# Substitutions in a minibinder against a calycin-like protein

Target, a calycin-like protein from Pleosporomycetidae: MPLSTEAKQPTPPHFRLPSHIPDSKALPTIGFEAPLEDLFVGEWHMIRLSNRFWKDKRNVRLKYTAAGSYIDDEAFYQTMSSEAVKSMVGKDTQCDGTMGVYLWQGKGLLRVASARWEVLSFTPRTNCRDWMLVFAHGSIFTSPAINLMCRDRVGLDGDDLLFVDEWLAGVPNDKFQMAVHEMADIKRE

Starting binder, 63 residues: DALKSFISKIDEIDDEDDKYELKKILNDIKAGKHDDKSLKKFIELLFKNGFPDDEIIDFLASL

Backbone model:
Amino acid sequence: MPLSTEAKQPTPPHFRLPSHIPDSKALPTIGFEAPLEDLFVGEWHMIRLSNRFWKDKRNVRLKYTAAGSYIDDEAFYQTMSSEAVKSMVGKDTQCDGTMGVYLWQGKGLLRVASARWEVLSFTPRTNCRDWMLVFAHGSIFTSPAINLMCRDRVGLDGDDLLFVDEWLAGVPNDKFQMAVHEMADIKRE
Amino acid sequence: DALKSFISKIDEIDDEDDKYELKKILNDIKAGKHDDKSLKKFIELLFKNGFPDDEIIDFLASL
């Protein structure tokens, strides 16, 4: 017998400001929890972002693999004009004493391309559409950027997109708002 | 062959000082005599001279 299916409104996600924004240290982070390592290992599809390196790429995915004291970080992508899958390899080391904050460093000669990044929101979902919002500080290749990623290539549910969009629009920082306005959808096939 | 193609693009650079410095650092990279400072300078000079970021990354990853 079918039940009435007025869907429950999903649990609102919890957010924090990136650490470089002055007000983030004065604001309570009630309810925000950075993901434990085993919650975010695996593959994530880039959905929307302001990162200039990724914005002109397609099918951008990150694969995190636990490696003891660090996380192997493998990015896969294609250029718009090629079917060849490219990859970029690095490692993420958790910043000492701070949950959800990592230092990425490229492998080999790419070691000079390092960037600190922070989880701003992580939301597990029962529909396999876990998502997270990440702020990446700049590197030699990129300015600071906001990245939205999801376990599912289709992306976030509409309700979750609304939560993200409303929070992003509300951040009271001009440079952050410039990054928000630069965000673009990543082509996924 | 991709290495030769990248090197030939360096030869096409108009700025003779930048070209000279890029070739000098590239020789150091090939000889394993580079350090992180010179590698950052190499990347900065490539950006200054219009090299796309994905080509720079591909080149460095291939070495």

The target site combines hydrophobic loop residues (Leu109, Leu110, Val112, Ile140 and Phe141) with Phe53 on a helix and Met88 on a strand. Its charged residues include Arg52, Lys57, Lys86 and Arg111. The binder meets it mainly through helices 3 and 4. All structures and outcomes here are computed predictions, not laboratory measurements. Each variant is built on and compared with the running best, initially the starting binder.

## I56V, I57M and L60E

On binder helix 4, Ile56 touches target Phe141, Ile57 meets Phe53, Met88, Leu110 and Phe141, and Leu60 lies against Leu109 and Leu110. The variant ranks far worse and has no reliable pose. Placing a charge against two leucines is a plausible cause, though the substitutions are not separated.

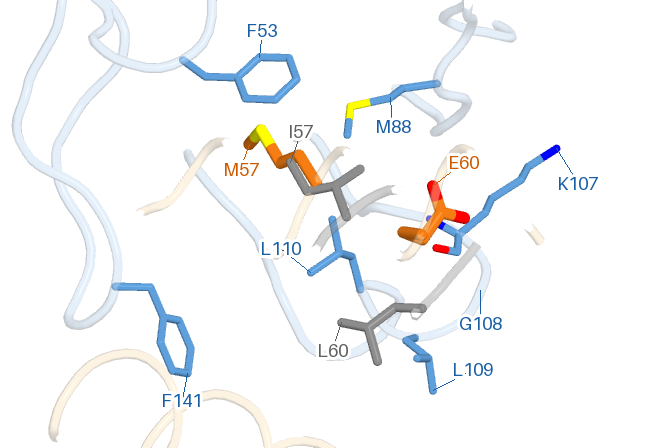
I57M and L60E near target Phe53, Leu109, Leu110 and Phe141, with old side chains gray, new ones orange and target residues blue. Each close-up shows one of several predicted models, with close polar atoms joined by dashes; the description keeps to bonds found in a majority of the models.

## H34A, L39Y and D54Y

Binder His34, in a loop, and Leu39, on helix 3, both touch target Leu109. Leu39 also reaches target Val112, while Asp54 on helix 4 only grazes the site. The combination is computed to be unfavorable. Its placement is uncertain, perhaps because the fit around Leu109 is disturbed.

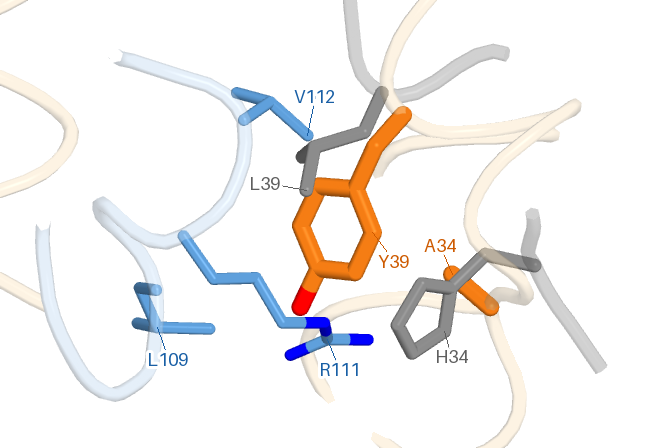
H34A and L39Y beside target Leu109, Arg111 and Val112.

## H34W, F47M and D58Y

Binder His34 rests on target Leu109, Phe47 on helix 3 meets target Phe141, and Asp58 on helix 4 forms a salt bridge with target Lys86. Replacing all three is predicted to be harmful. Tyrosine cannot keep the charge pair, but without a dependable pose the cause stays open.

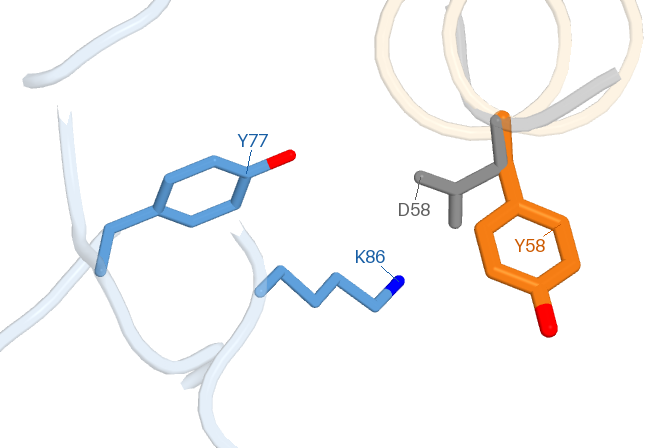
D58Y, laid onto the earlier pose, near target Tyr77 and Lys86.

## I43V

Ile43, on binder helix 3, contacts target Ile140 and Phe141. Shortening it is predicted to be harmless, and the running best is unchanged. Valine keeps both partners, which may suffice even though some contacts elsewhere lapse.

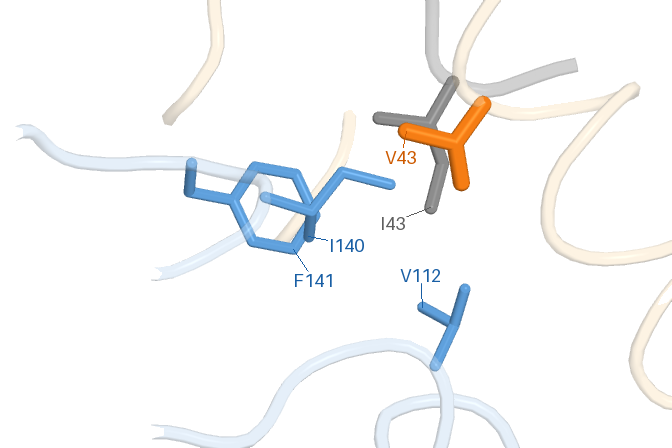
I43V with target Val112, Ile140 and Phe141.

## L39F

Binder Leu39 sits against target Leu109 and Val112. With phenylalanine, the design ranks worse and cannot be placed confidently. Together with the earlier tyrosine variant, this suggests that an aromatic ring fits poorly here.

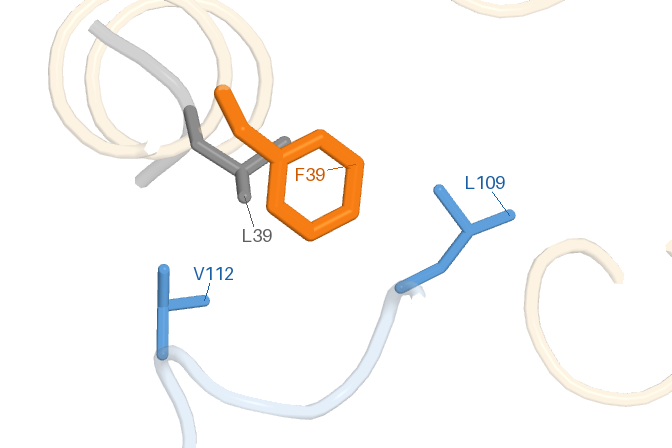
L39F beside target Leu109 and Val112.

## F47L, D54N and L60K

Binder Phe47 touches target Phe141, Asp54 skims the site, and Leu60 covers target Leu109 and Leu110. This set is computed to be strongly unfavorable, and no trustworthy pose emerges. As with L60E, a charge facing the leucines is a suspect, though not isolated.

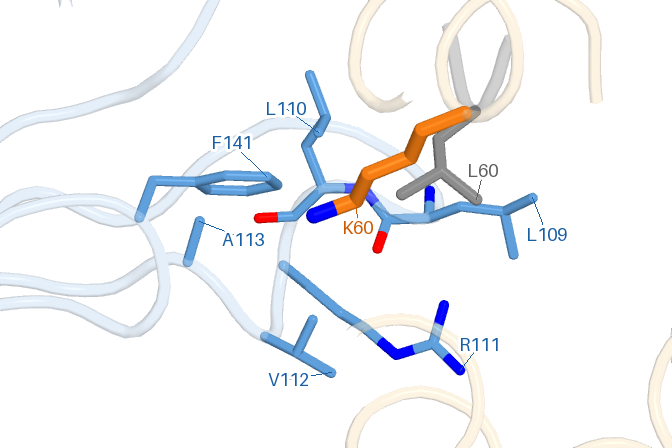
L60K, laid onto the earlier pose, near target Leu109, Leu110 and Phe141.

## A61L

Ala61, on binder helix 4, hardly reaches target Leu110. The variant ranks better and becomes the running best. Leucine packs against target Met88 and Leu110, probably burying enough hydrophobic surface to outweigh contacts lost elsewhere.

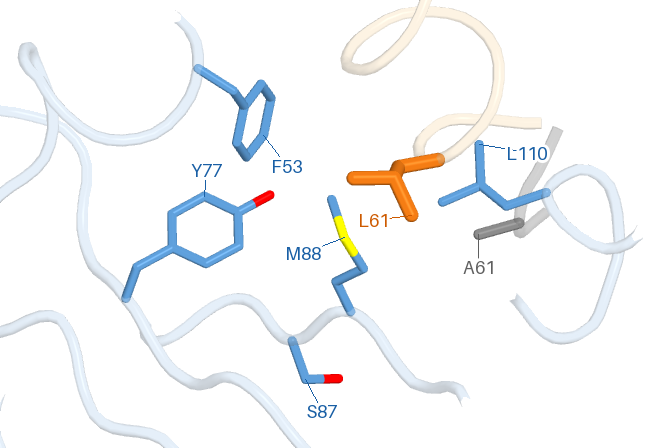
A61L with target Phe53, Met88 and Leu110.

## P52L, I57K and L61E

Binder loop residue Pro52 has no consistent partner, whereas Ile57 now touches target Phe53 and Phe141, and Leu61 meets Met88 and Leu110. The substitutions are predicted to be very harmful. No reliable pose remains, plausibly because two charges now face a hydrophobic patch.

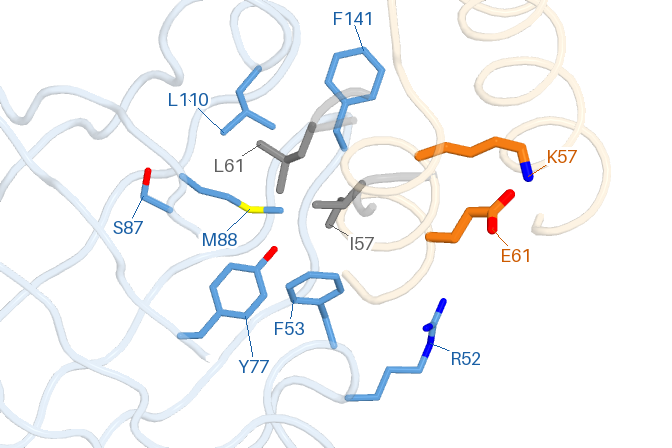
I57K and L61E near target Phe53, Met88, Leu110 and Phe141.

## D53G

In the running best, Asp53 on helix 4 forms a salt bridge with target Arg52 and leans on target Phe141. Glycine is computed to be strongly favorable and is carried forward. It only brushes Phe141, while binder Asp58 gains a salt bridge with target Lys57. Removing a carboxylate from beside the aromatic ring may let the helix settle better.

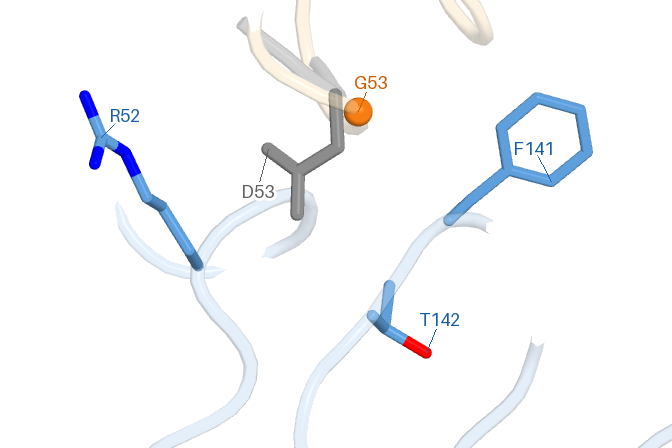
D53G beside target Arg52, Phe141 and Thr142.

## F47Y, D58E and L61K

Binder Phe47 contacts target Ile140 and Phe141, Asp58 meets Phe53 and pairs with Lys57, and Leu61 covers Met88 and Leu110. The variant ranks far worse. Tyr47 retains only Phe141, Glu58 shifts to target Lys86, and Lys61 hydrogen-bonds to target Ser87. These polar contacts probably cannot replace the leucine's packing, although the other changes may contribute.

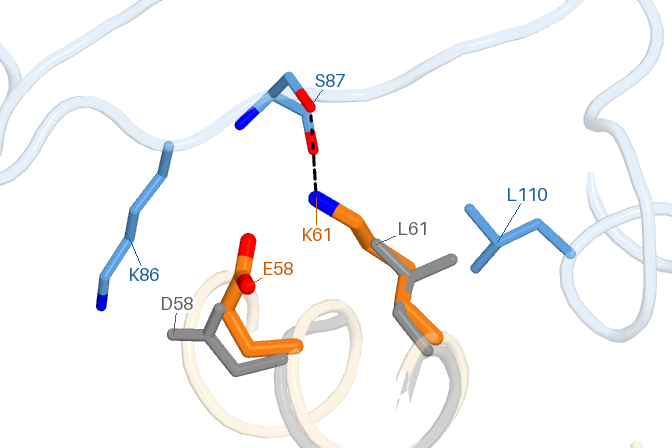
L61K and D58E near target Lys86, Ser87 and Leu110, with the old binder laid onto the new pose.

## I56V

Binder Ile56 lies against target Phe141. Valine ranks about the same and is not adopted. It preserves that contact, suggesting that I56V was not the main problem in the first variant.

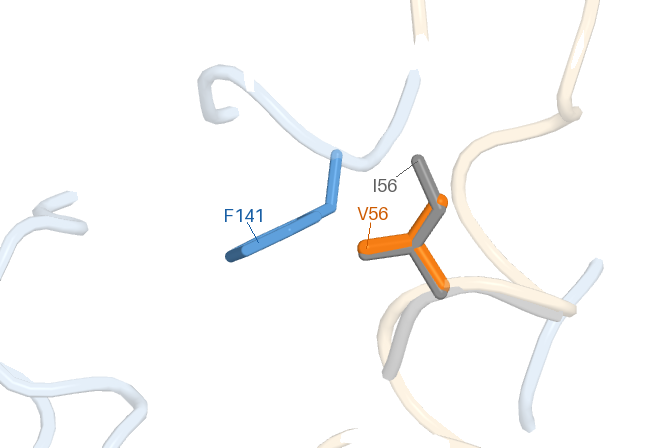
I56V next to target Phe141.

## D54E

Binder Asp54 now packs against target Arg52 and Phe53, forming a salt bridge with the arginine while sitting near target Asp56. The change is computed to be neutral, so aspartate stays. Glutamate keeps the packing but loses both the salt bridge and the like-charge approach, effects that may cancel.

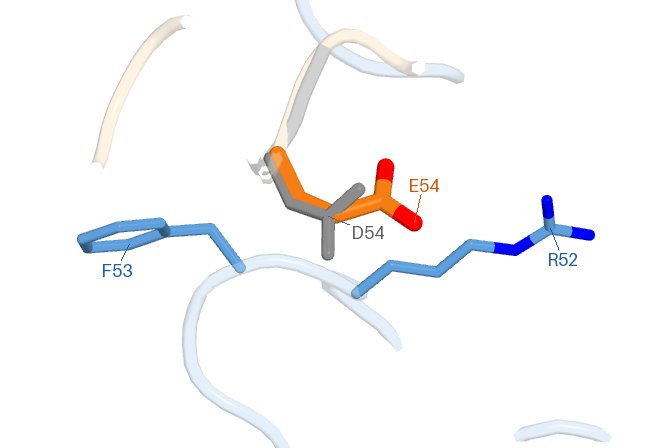
D54E with target Arg52 and Phe53.

## K40R, I57L and L63V

Lys40 on binder helix 3 touches target Val112, Ile57 meets Phe53 and Phe141, and the binder's terminal Leu63 contacts Leu109. Predicted to be helpful, all three substitutions enter the running best. Arg40 and Val63 keep the same partners, while Leu57 adds target Met88 and Leu110. Binder Leu61 also gains target Phe53, and binder Ser62 hydrogen-bonds to target Lys86. Leucine may fill the patch better, but its share is not isolated.

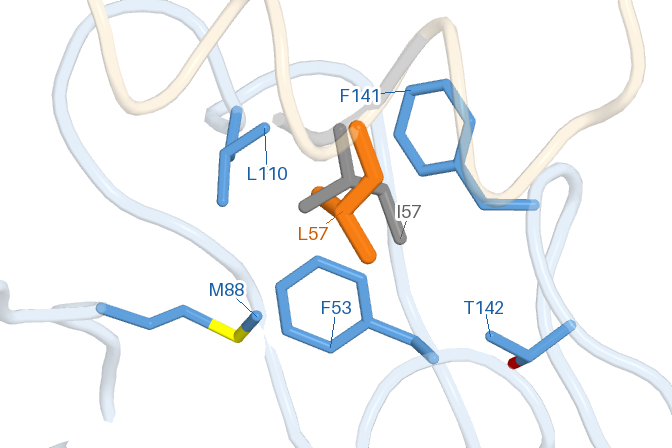
I57L among target Phe53, Met88, Leu110 and Phe141.

## R40A, G53A and L60I

Binder Arg40 rests on target Val112, Gly53 grazes Phe141, and Leu60 contacts Leu109, Leu110 and Phe141. The result ranks far worse. Ala40 loses its contact, Ala53 packs against Phe141, and Ile60 keeps the same partners. Losses elsewhere include the hydrogen bond from binder His34 to target Arg111. Uncovering Val112 or crowding position 53 could matter, but the contacts do not single out a cause.

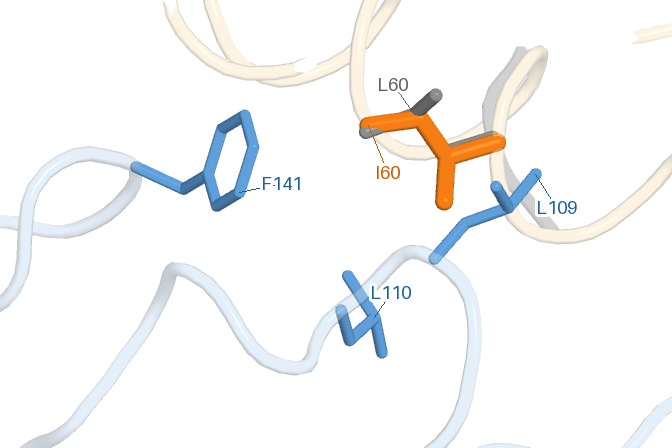
L60I with target Leu109, Leu110 and Phe141.

## L3I, L46S and F47K

Binder Leu3 on helix 1 and Leu46 on helix 3 make no lasting target contact, and Phe47 now only skims target Ile140 and Phe141. The set is computed to be favorable and is kept. Lys47 hydrogen-bonds to the Ile140 backbone, binder Asp54 gains a backbone-to-backbone hydrogen bond with Phe141, and binder Val63 leaves target Leu109. The new bonds may anchor this target loop, though no single substitution can be credited.

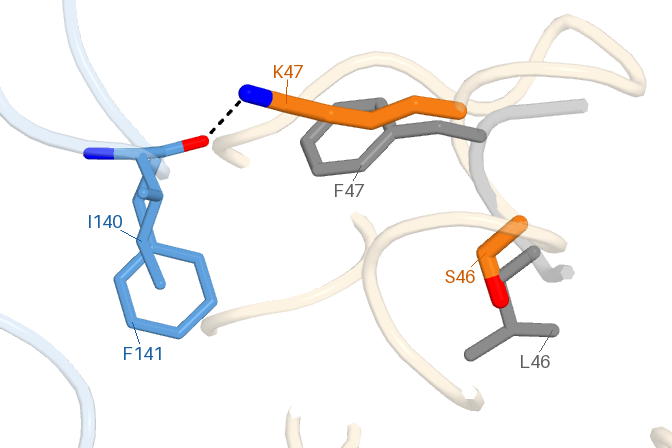
F47K and L46S with target Ile140 and Phe141.

## L61R

Binder Leu61 lies against target Phe53, Met88 and Leu110. Arginine is predicted to be very harmful. It keeps Met88 and hydrogen-bonds to target Tyr77 and the Ser87 backbone, but leaves Phe53 and Leu110 and approaches the target's positive Lys86. Hydrogen bonds from binder His34 and Asp54 also disappear. Lost packing and charge repulsion likely outweigh the new bonds.

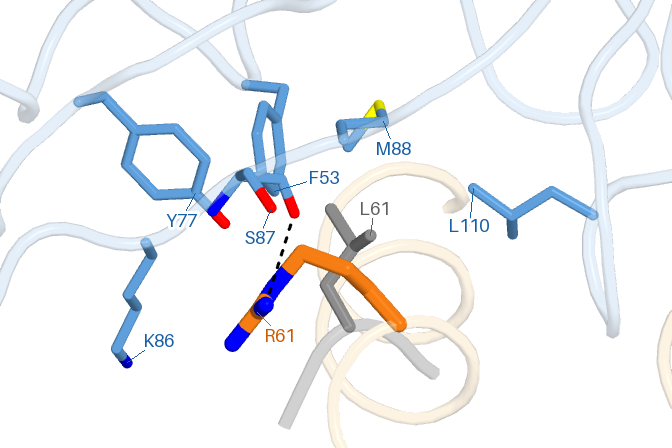
L61R near target Tyr77, Lys86, Ser87 and Met88.

## The resulting design and what the target favors

The overall best is the variant that adds L3I, L46S and F47K to A61L, D53G, K40R, I57L and L63V. It ranks far better than the start, and its interface is predicted with confidence.

Final binder: DAIKSFISKIDEIDDEDDKYELKKILNDIKAGKHDDKSLRKFIELSKKNGFPGDEILDFLLSV

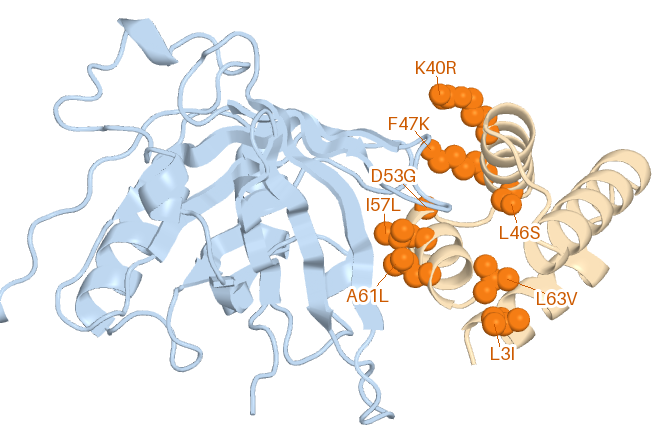
The final complex, with the target pale blue, the binder pale orange and side chains that differ from the start as orange spheres.

The predictions favor a hydrophobic face on binder helix 4, with leucines at 57, 60 and 61 covering target Phe53, Met88, Leu110 and Phe141. Glycine is strongly preferred over aspartate at binder position 53. Positions 43 and 56 accept isoleucine or valine against target Phe141, while 39 favors leucine against target Leu109 and Val112.

Around this core, the best model places polar side chains: binder His34 and Asp36 engage target Arg111, Lys47 reaches the target's Ile140 backbone, and Asp54, Asp58 and Ser62 meet target Arg52, Lys57 and Lys86, respectively. Binder Arg40 lies along target Val112. The individual value of these contacts is less certain.

The predictions argue against an aromatic ring at binder position 39 and against charges at 57, 60 or 61, although only L61R tests such a charge alone. On this hydrophobic patch, new hydrogen bonds appear to be a poor trade for leucine packing.